The target was an AsnC/Lrp transcription regulator ligand binding domain-containing protein from Nitrososphaerota.

Target sequence: MEKSSVTYAPPEAAFIMINCEMGYELSVEEELRNITGITEIERTIGNYDIVAKVEVQSVKTLRDIITFKIRRIKEVRSTTTLMCIDSTLPMIAQ

Starting nanobody binder, numbered sequentially along the chain: DVQLQASGGGSVQAGGSLRLSCVASQNVLDFVGMGWYRQVPGSQRERVALIFLNKATYAGSVEGRFTISRDNAKNSIYLQMNNLKPEDSAVYYCRAEYLQDYWGQGTQVTVSS

All structures and effects described here were computed rather than measured, and may not reflect real binding.

With L to Y at position 99, the binder was predicted to bind far less avidly than the starting design, which remained the template. In CDR3, L99 had rested against the target's helical residues D64, I65, F68 and K69, with a backbone hydrogen bond to K69. The variant could not be placed reliably, suggesting that a bulky phenol ring did not fit this patch.

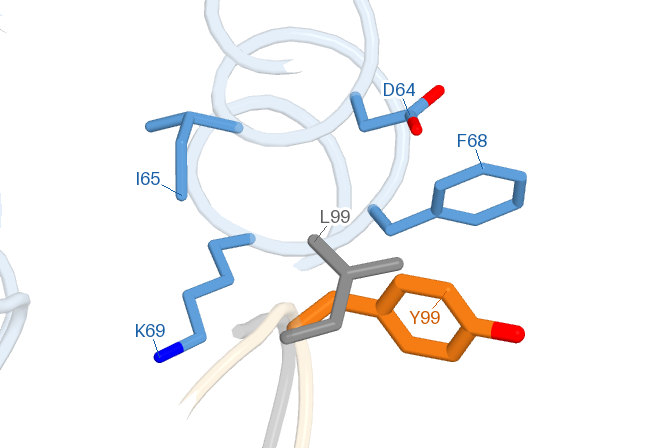
L to Y at binder position 99 near target D64, I65, F68 and K69, with the old side chain gray, the new one orange and target residues blue. Throughout, dashed lines are the polar contacts of just the one model drawn; some don't hold up in repeat predictions, and the text doesn't count them.

Once D to A at position 30 was introduced, the binder became much weaker in the prediction. In CDR1, D30 had hydrogen-bonded to target S58 and, through its backbone, to target T61. Alanine cannot form side-chain hydrogen bonds, so losing the link to S58 may explain why no dependable complex emerged.

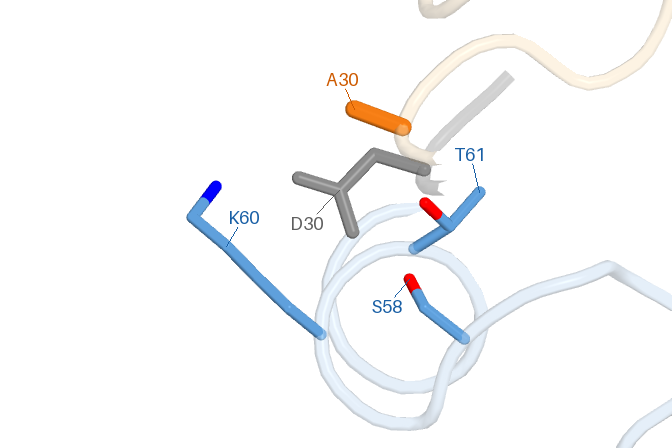
D to A at binder position 30, near target S58, K60 and T61.

The computed effect of combining N to P at position 54, Y to K at position 58 and Y to H at position 98 was a large reduction in binding. In CDR2, N54 had hydrogen-bonded to the target's Q57 and A9 backbone, which proline's side chain cannot do. Binder Y58 had only grazed target S4, while Y98 in CDR3 had bonded to target K60 and D64. The variant's position was uncertain, and no single substitution could be blamed.

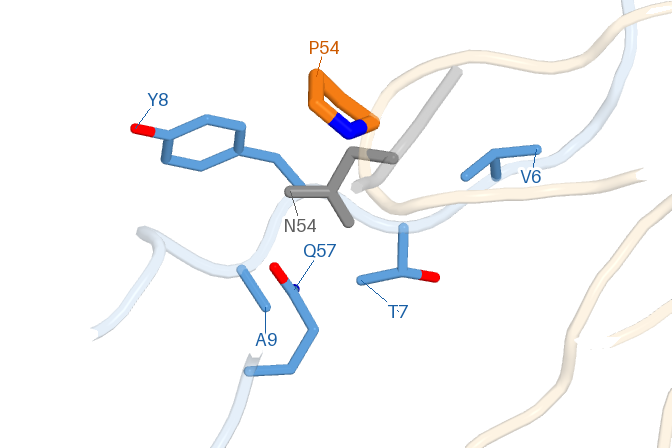
N to P at binder position 54, overlaid on the template's pose, near target Y8, A9 and Q57.

With K to R at position 55, the binder was expected to bind more avidly, and this variant became the template. Neither side chain at this CDR2 position made a lasting contact with the target, so any benefit was presumably indirect. Elsewhere, binder L53 gained packing against target Q57, and the framework gained hydrogen bonds from the I68 backbone to target S5 and from R70 to target Q57.

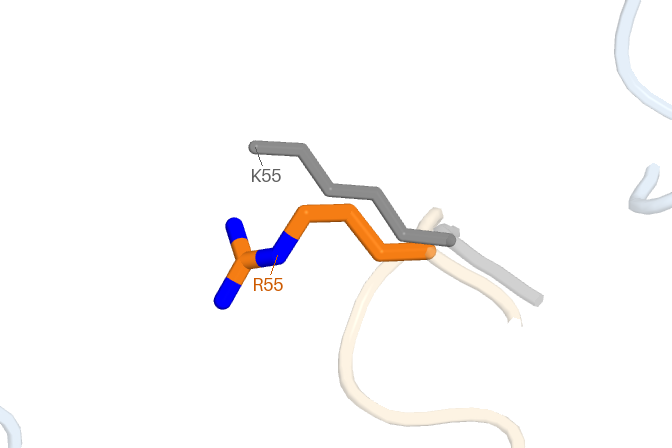
K to R at binder position 55, with no target residue close enough to be drawn.

Once F to Y at position 52, N to G at position 54 and Y to V at position 98 were introduced, modelled binding became far weaker than the template's. Binder F52 had lain against target T39, while N54 and Y98 had supplied hydrogen bonds that glycine and valine side chains cannot. That loss was a plausible cause, but the substitutions were not separated and the variant had no well-defined placement.

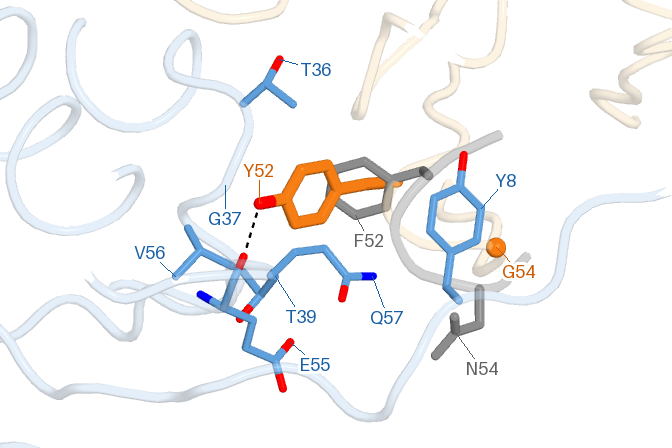
N to G at binder position 54 and F to Y at position 52, near target Y8, T39 and Q57.

The predicted effect of L to N at position 99 was a steep drop in binding, with no reliable complex. Asparagine is close to leucine in size but polar, and was probably a poor partner for the target's hydrophobic I65 and F68. Together with the tyrosine result, this suggested that both shape and nonpolar character mattered here.

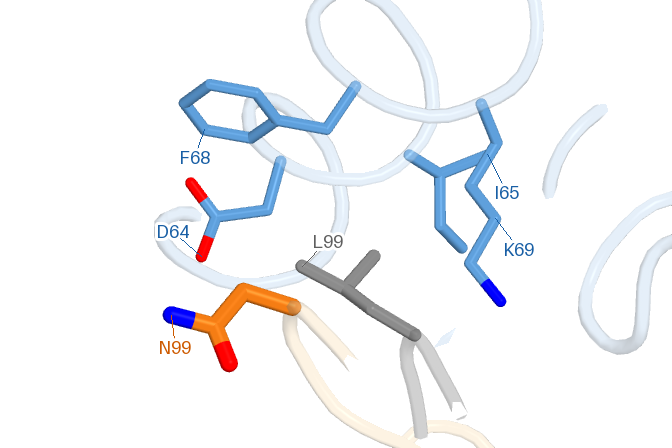
L to N at binder position 99, near target D64, I65, F68 and K69.

With V to Y at position 32, the binder was predicted to hold the target far less well. In CDR1, the compact V32 had nestled against T36 and G37 in a target loop. The variant could not be positioned with confidence, perhaps because tyrosine needed more room than this spot offered.

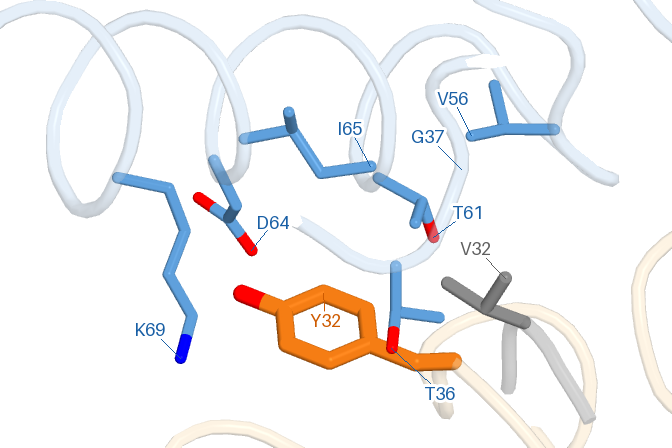
V to Y at binder position 32, near target T36, G37, V56 and T61.

Once E to G at position 97 was introduced, the computed interaction became much weaker and the binding arrangement uncertain. In CDR3, E97 had hydrogen-bonded to target T36. Glycine removed that side chain and may also have loosened the loop that presented binder residues 98 and 99.

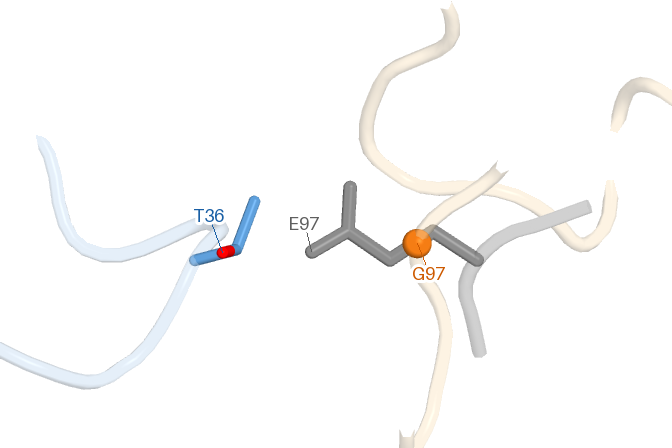
E to G at binder position 97, near target T36.

The expected effect of V to H at position 32, A to S at position 56 and Y to R at position 58 was a large loss of binding. In CDR2, A56 and Y58 had only brushed target V6 and S5, respectively, whereas binder V32 had sat firmly against target T36 and G37. The larger, polar histidine was therefore the likeliest cause, although it was not tested alone and the variant gave no trustworthy structure.

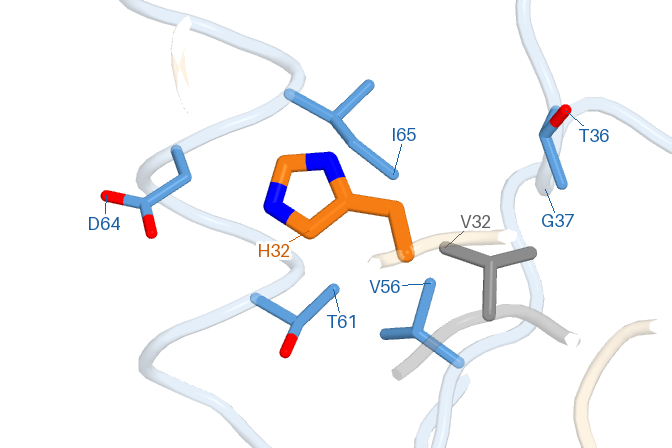
V to H at binder position 32, near target T36, G37 and V56.

With G to D at position 33, the binder was predicted to bind more avidly, and the substitution joined R55 in the template. In CDR1, G33 had made no steady contact, and aspartate only skimmed target T36. However, binder V32 now reached target V56, and binder F52 reached target G37. Replacing a flexible glycine may have helped settle these neighbors against the target.

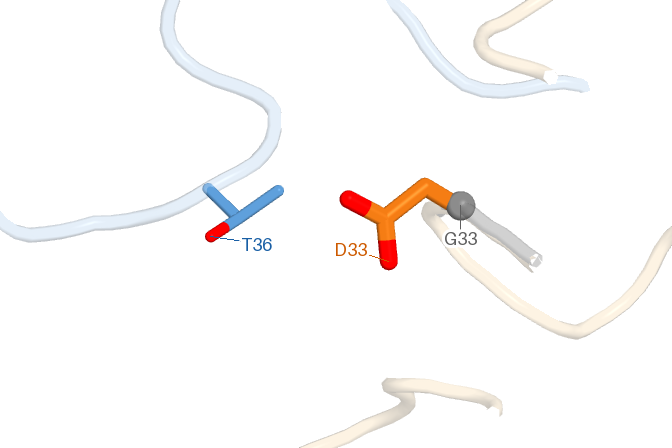
G to D at binder position 33, near target T36.

Once N to Y at position 54 was introduced, the modelled binder became far weaker. Tyrosine still lay against target Y8 but lost asparagine's hydrogen bonds to the target's Q57 and A9 backbone. Packing of binder V32 with target V56, and of binder R70 with target V6, also disappeared. The small amide, able to both donate and accept hydrogen bonds, apparently mattered more than added aromatic surface.

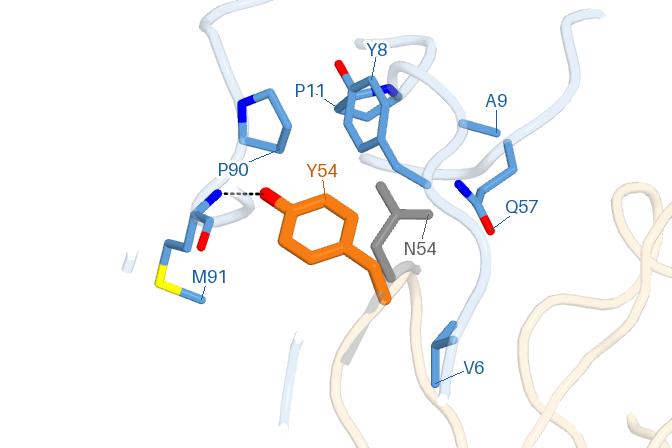
N to Y at binder position 54, near target Y8, A9 and Q57.

The computed effect of L to Y at position 53 was a sharp reduction in binding. In CDR2, L53 had lain along the target's strand residues E55 and V56 and the adjoining Q57. No convincing complex was obtained with tyrosine, whose long, rigid ring probably could not follow this surface as leucine did.

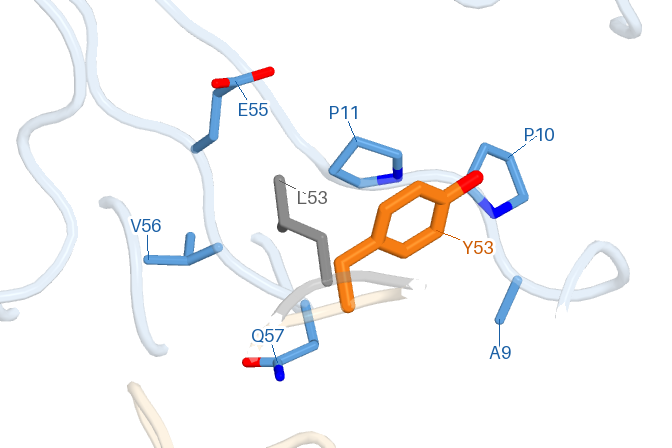
L to Y at binder position 53, near target E55, V56 and Q57.

With V to F at position 32, L to S at position 53 and Y to K at position 98, the binder was expected to bind far less avidly. Phenylalanine may have crowded target T36 and V56, serine offered little to cover target E55 to Q57, and lysine replaced a ring that had contacted target K60, T61 and D64. The variant's placement was unresolved, as was each substitution's share of the loss.

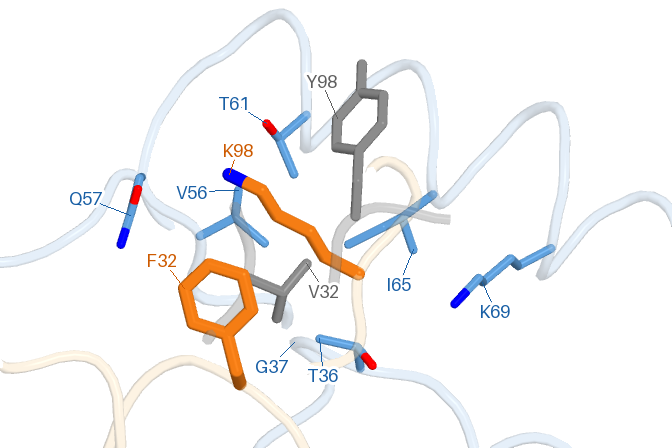
Y to K at binder position 98 and V to F at position 32, near target T36, V56 and T61.

Once F to Q at position 52, Y to R at position 98 and D to V at position 101 were introduced, the binder became tighter in the prediction, and all three were carried into the template. Binder R98 formed a salt bridge with target D64 and a hydrogen bond to target T61, although it lay near the like-charged target K60. Binder Q52 gave up phenylalanine's packing with target G37 and T39, and position 101 in CDR3 had no steady contact before or after.

Elsewhere, binder R70 gained backbone-to-backbone hydrogen bonds with target S5 and T7, and binder L99 regained contact with target I65. The salt bridge was a plausible contributor, but this variant could not assign the credit.

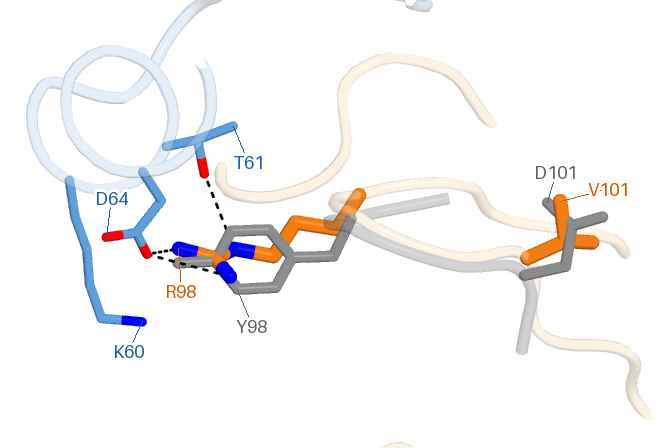
Y to R at binder position 98 and D to V at position 101, near target K60, T61 and D64.

The predicted effect of R to H at position 98 was a reduction in binding. Histidine touched target T61 and D64 and hydrogen-bonded to D64, but the salt bridge and the bond to T61 were gone, and binder L99 lost target I65. A shorter, largely neutral side chain seemed to be only a partial substitute for arginine.

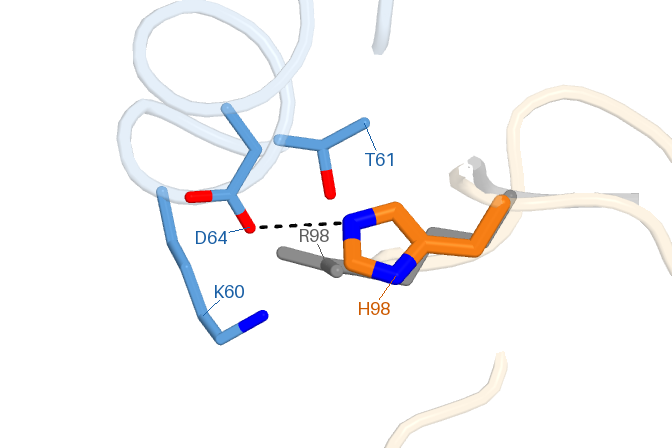
R to H at binder position 98, near target K60, T61 and D64.

With R to N at position 98, the binder was again predicted to bind less avidly than the template. Asparagine kept no steady contact with the target, and binder V32 lost target V56. This supported the inference that arginine's reach and charge toward target D64 outweighed any repulsion from target K60.

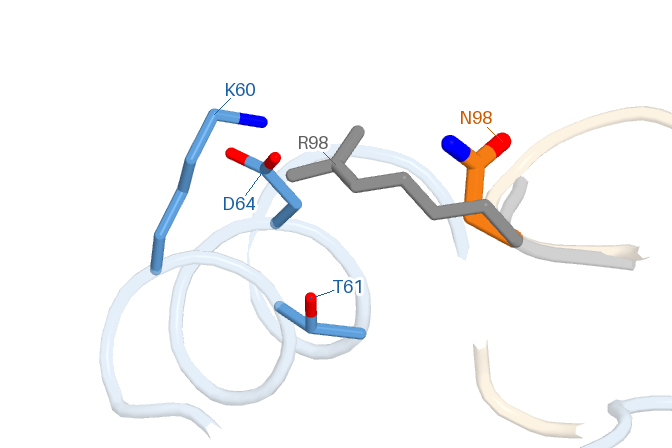
R to N at binder position 98, near target K60, T61 and D64.

Once V to D at position 32 was introduced, modelled binding became far weaker, with no dependable arrangement on the target. Aspartate is about as small as valine, but placing its charge against target T36 and V56 was probably costly. Alongside the ring-bearing replacements, it suggested that this position needed a side chain both small and nonpolar.

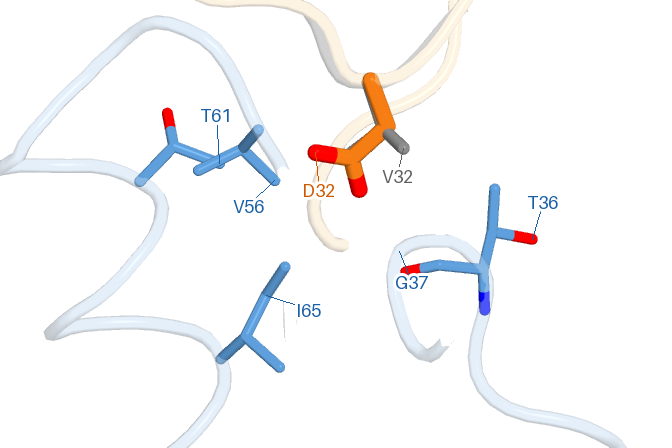
V to D at binder position 32, overlaid on the template's pose, near target T36, G37 and V56.

The expected effect of L to Q at position 53 was a large reduction in binding. Glutamine only grazed target T39 and E55, abandoning leucine's close fit along target E55 to Q57. Binder R70 also lost its backbone pairing with target S5 and T7. Leucine's nonpolar packing may thus have helped hold the neighboring framework in register.

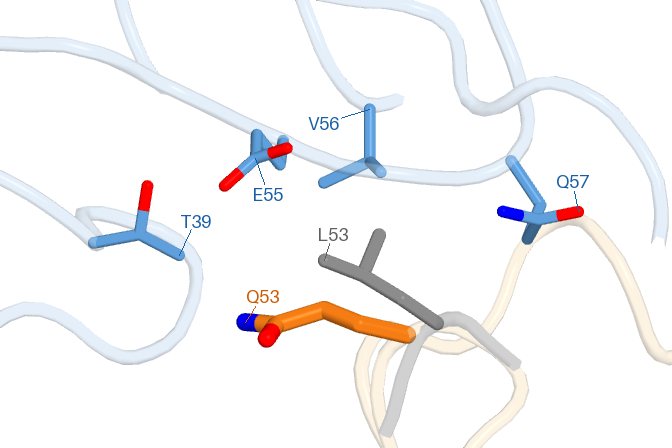
L to Q at binder position 53, near target T39, E55, V56 and Q57.

With I to F at position 51, E to H at position 97 and L to V at position 99, the binder was predicted to bind far less avidly. In CDR2, F51 touched target T7 instead of V6. Binder H97 lost glutamate's hydrogen bond to target T36, and the shorter V99 kept target D64, F68 and K69 but missed I65.

CDR1 gained contacts with target K60 and T61, while binder V32 lost target V56, and binder S69 and R70 lost contacts with target S5. The binder appeared to have shifted, though no one substitution could be held responsible.

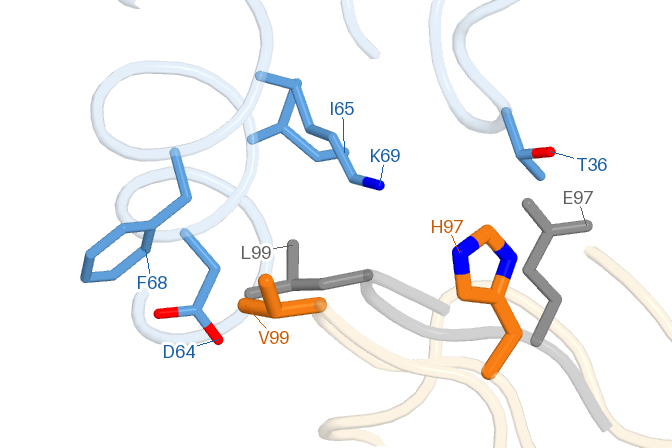
L to V at binder position 99 and E to H at position 97, near target T36, D64, I65 and F68.

The best design therefore carried D33, Q52, R55, R98 and V101. It had a confidently modelled interface and was predicted to bind far better than the starting design.

Final sequence: DVQLQASGGGSVQAGGSLRLSCVASQNVLDFVDMGWYRQVPGSQRERVALIQLNRATYAGSVEGRFTISRDNAKNSIYLQMNNLKPEDSAVYYCRAERLQVYWGQGTQVTVSS

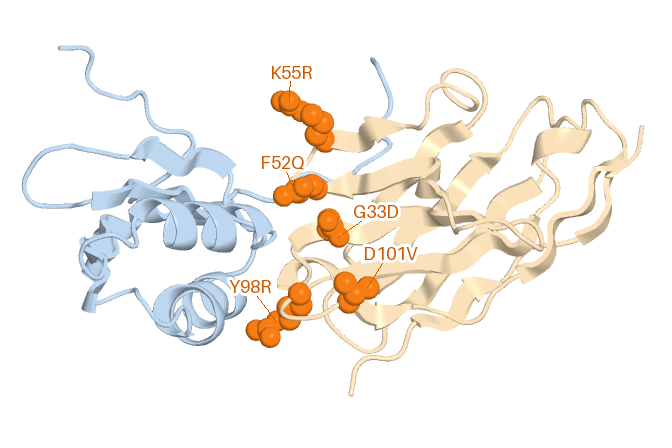
The final complex, with the target pale blue, the binder pale orange and side chains that differ from the start as orange spheres.

Overall, the predictions favored closely fitting aliphatic side chains on the binder: L99 against the target's helical D64, I65 and F68, L53 along target E55 to Q57, and the smaller V32 against target T36 and V56. Around these, they favored specific polar partners: binder D30 for target S58, N54 for the target's Q57 and A9 backbone, and E97 for target T36. A long, positive side chain at binder position 98 suited target D64, with arginine preferred over histidine or asparagine.

The favored design also paired the backbone of framework R70 with target S5 and T7, and benefited from binder D33 and R55, which made little or no direct contact. The predictions argued against aromatic or polar replacements at binder positions 32, 53 and 99, and against removing the hydrogen-bonding side chains at positions 30, 54 and 97.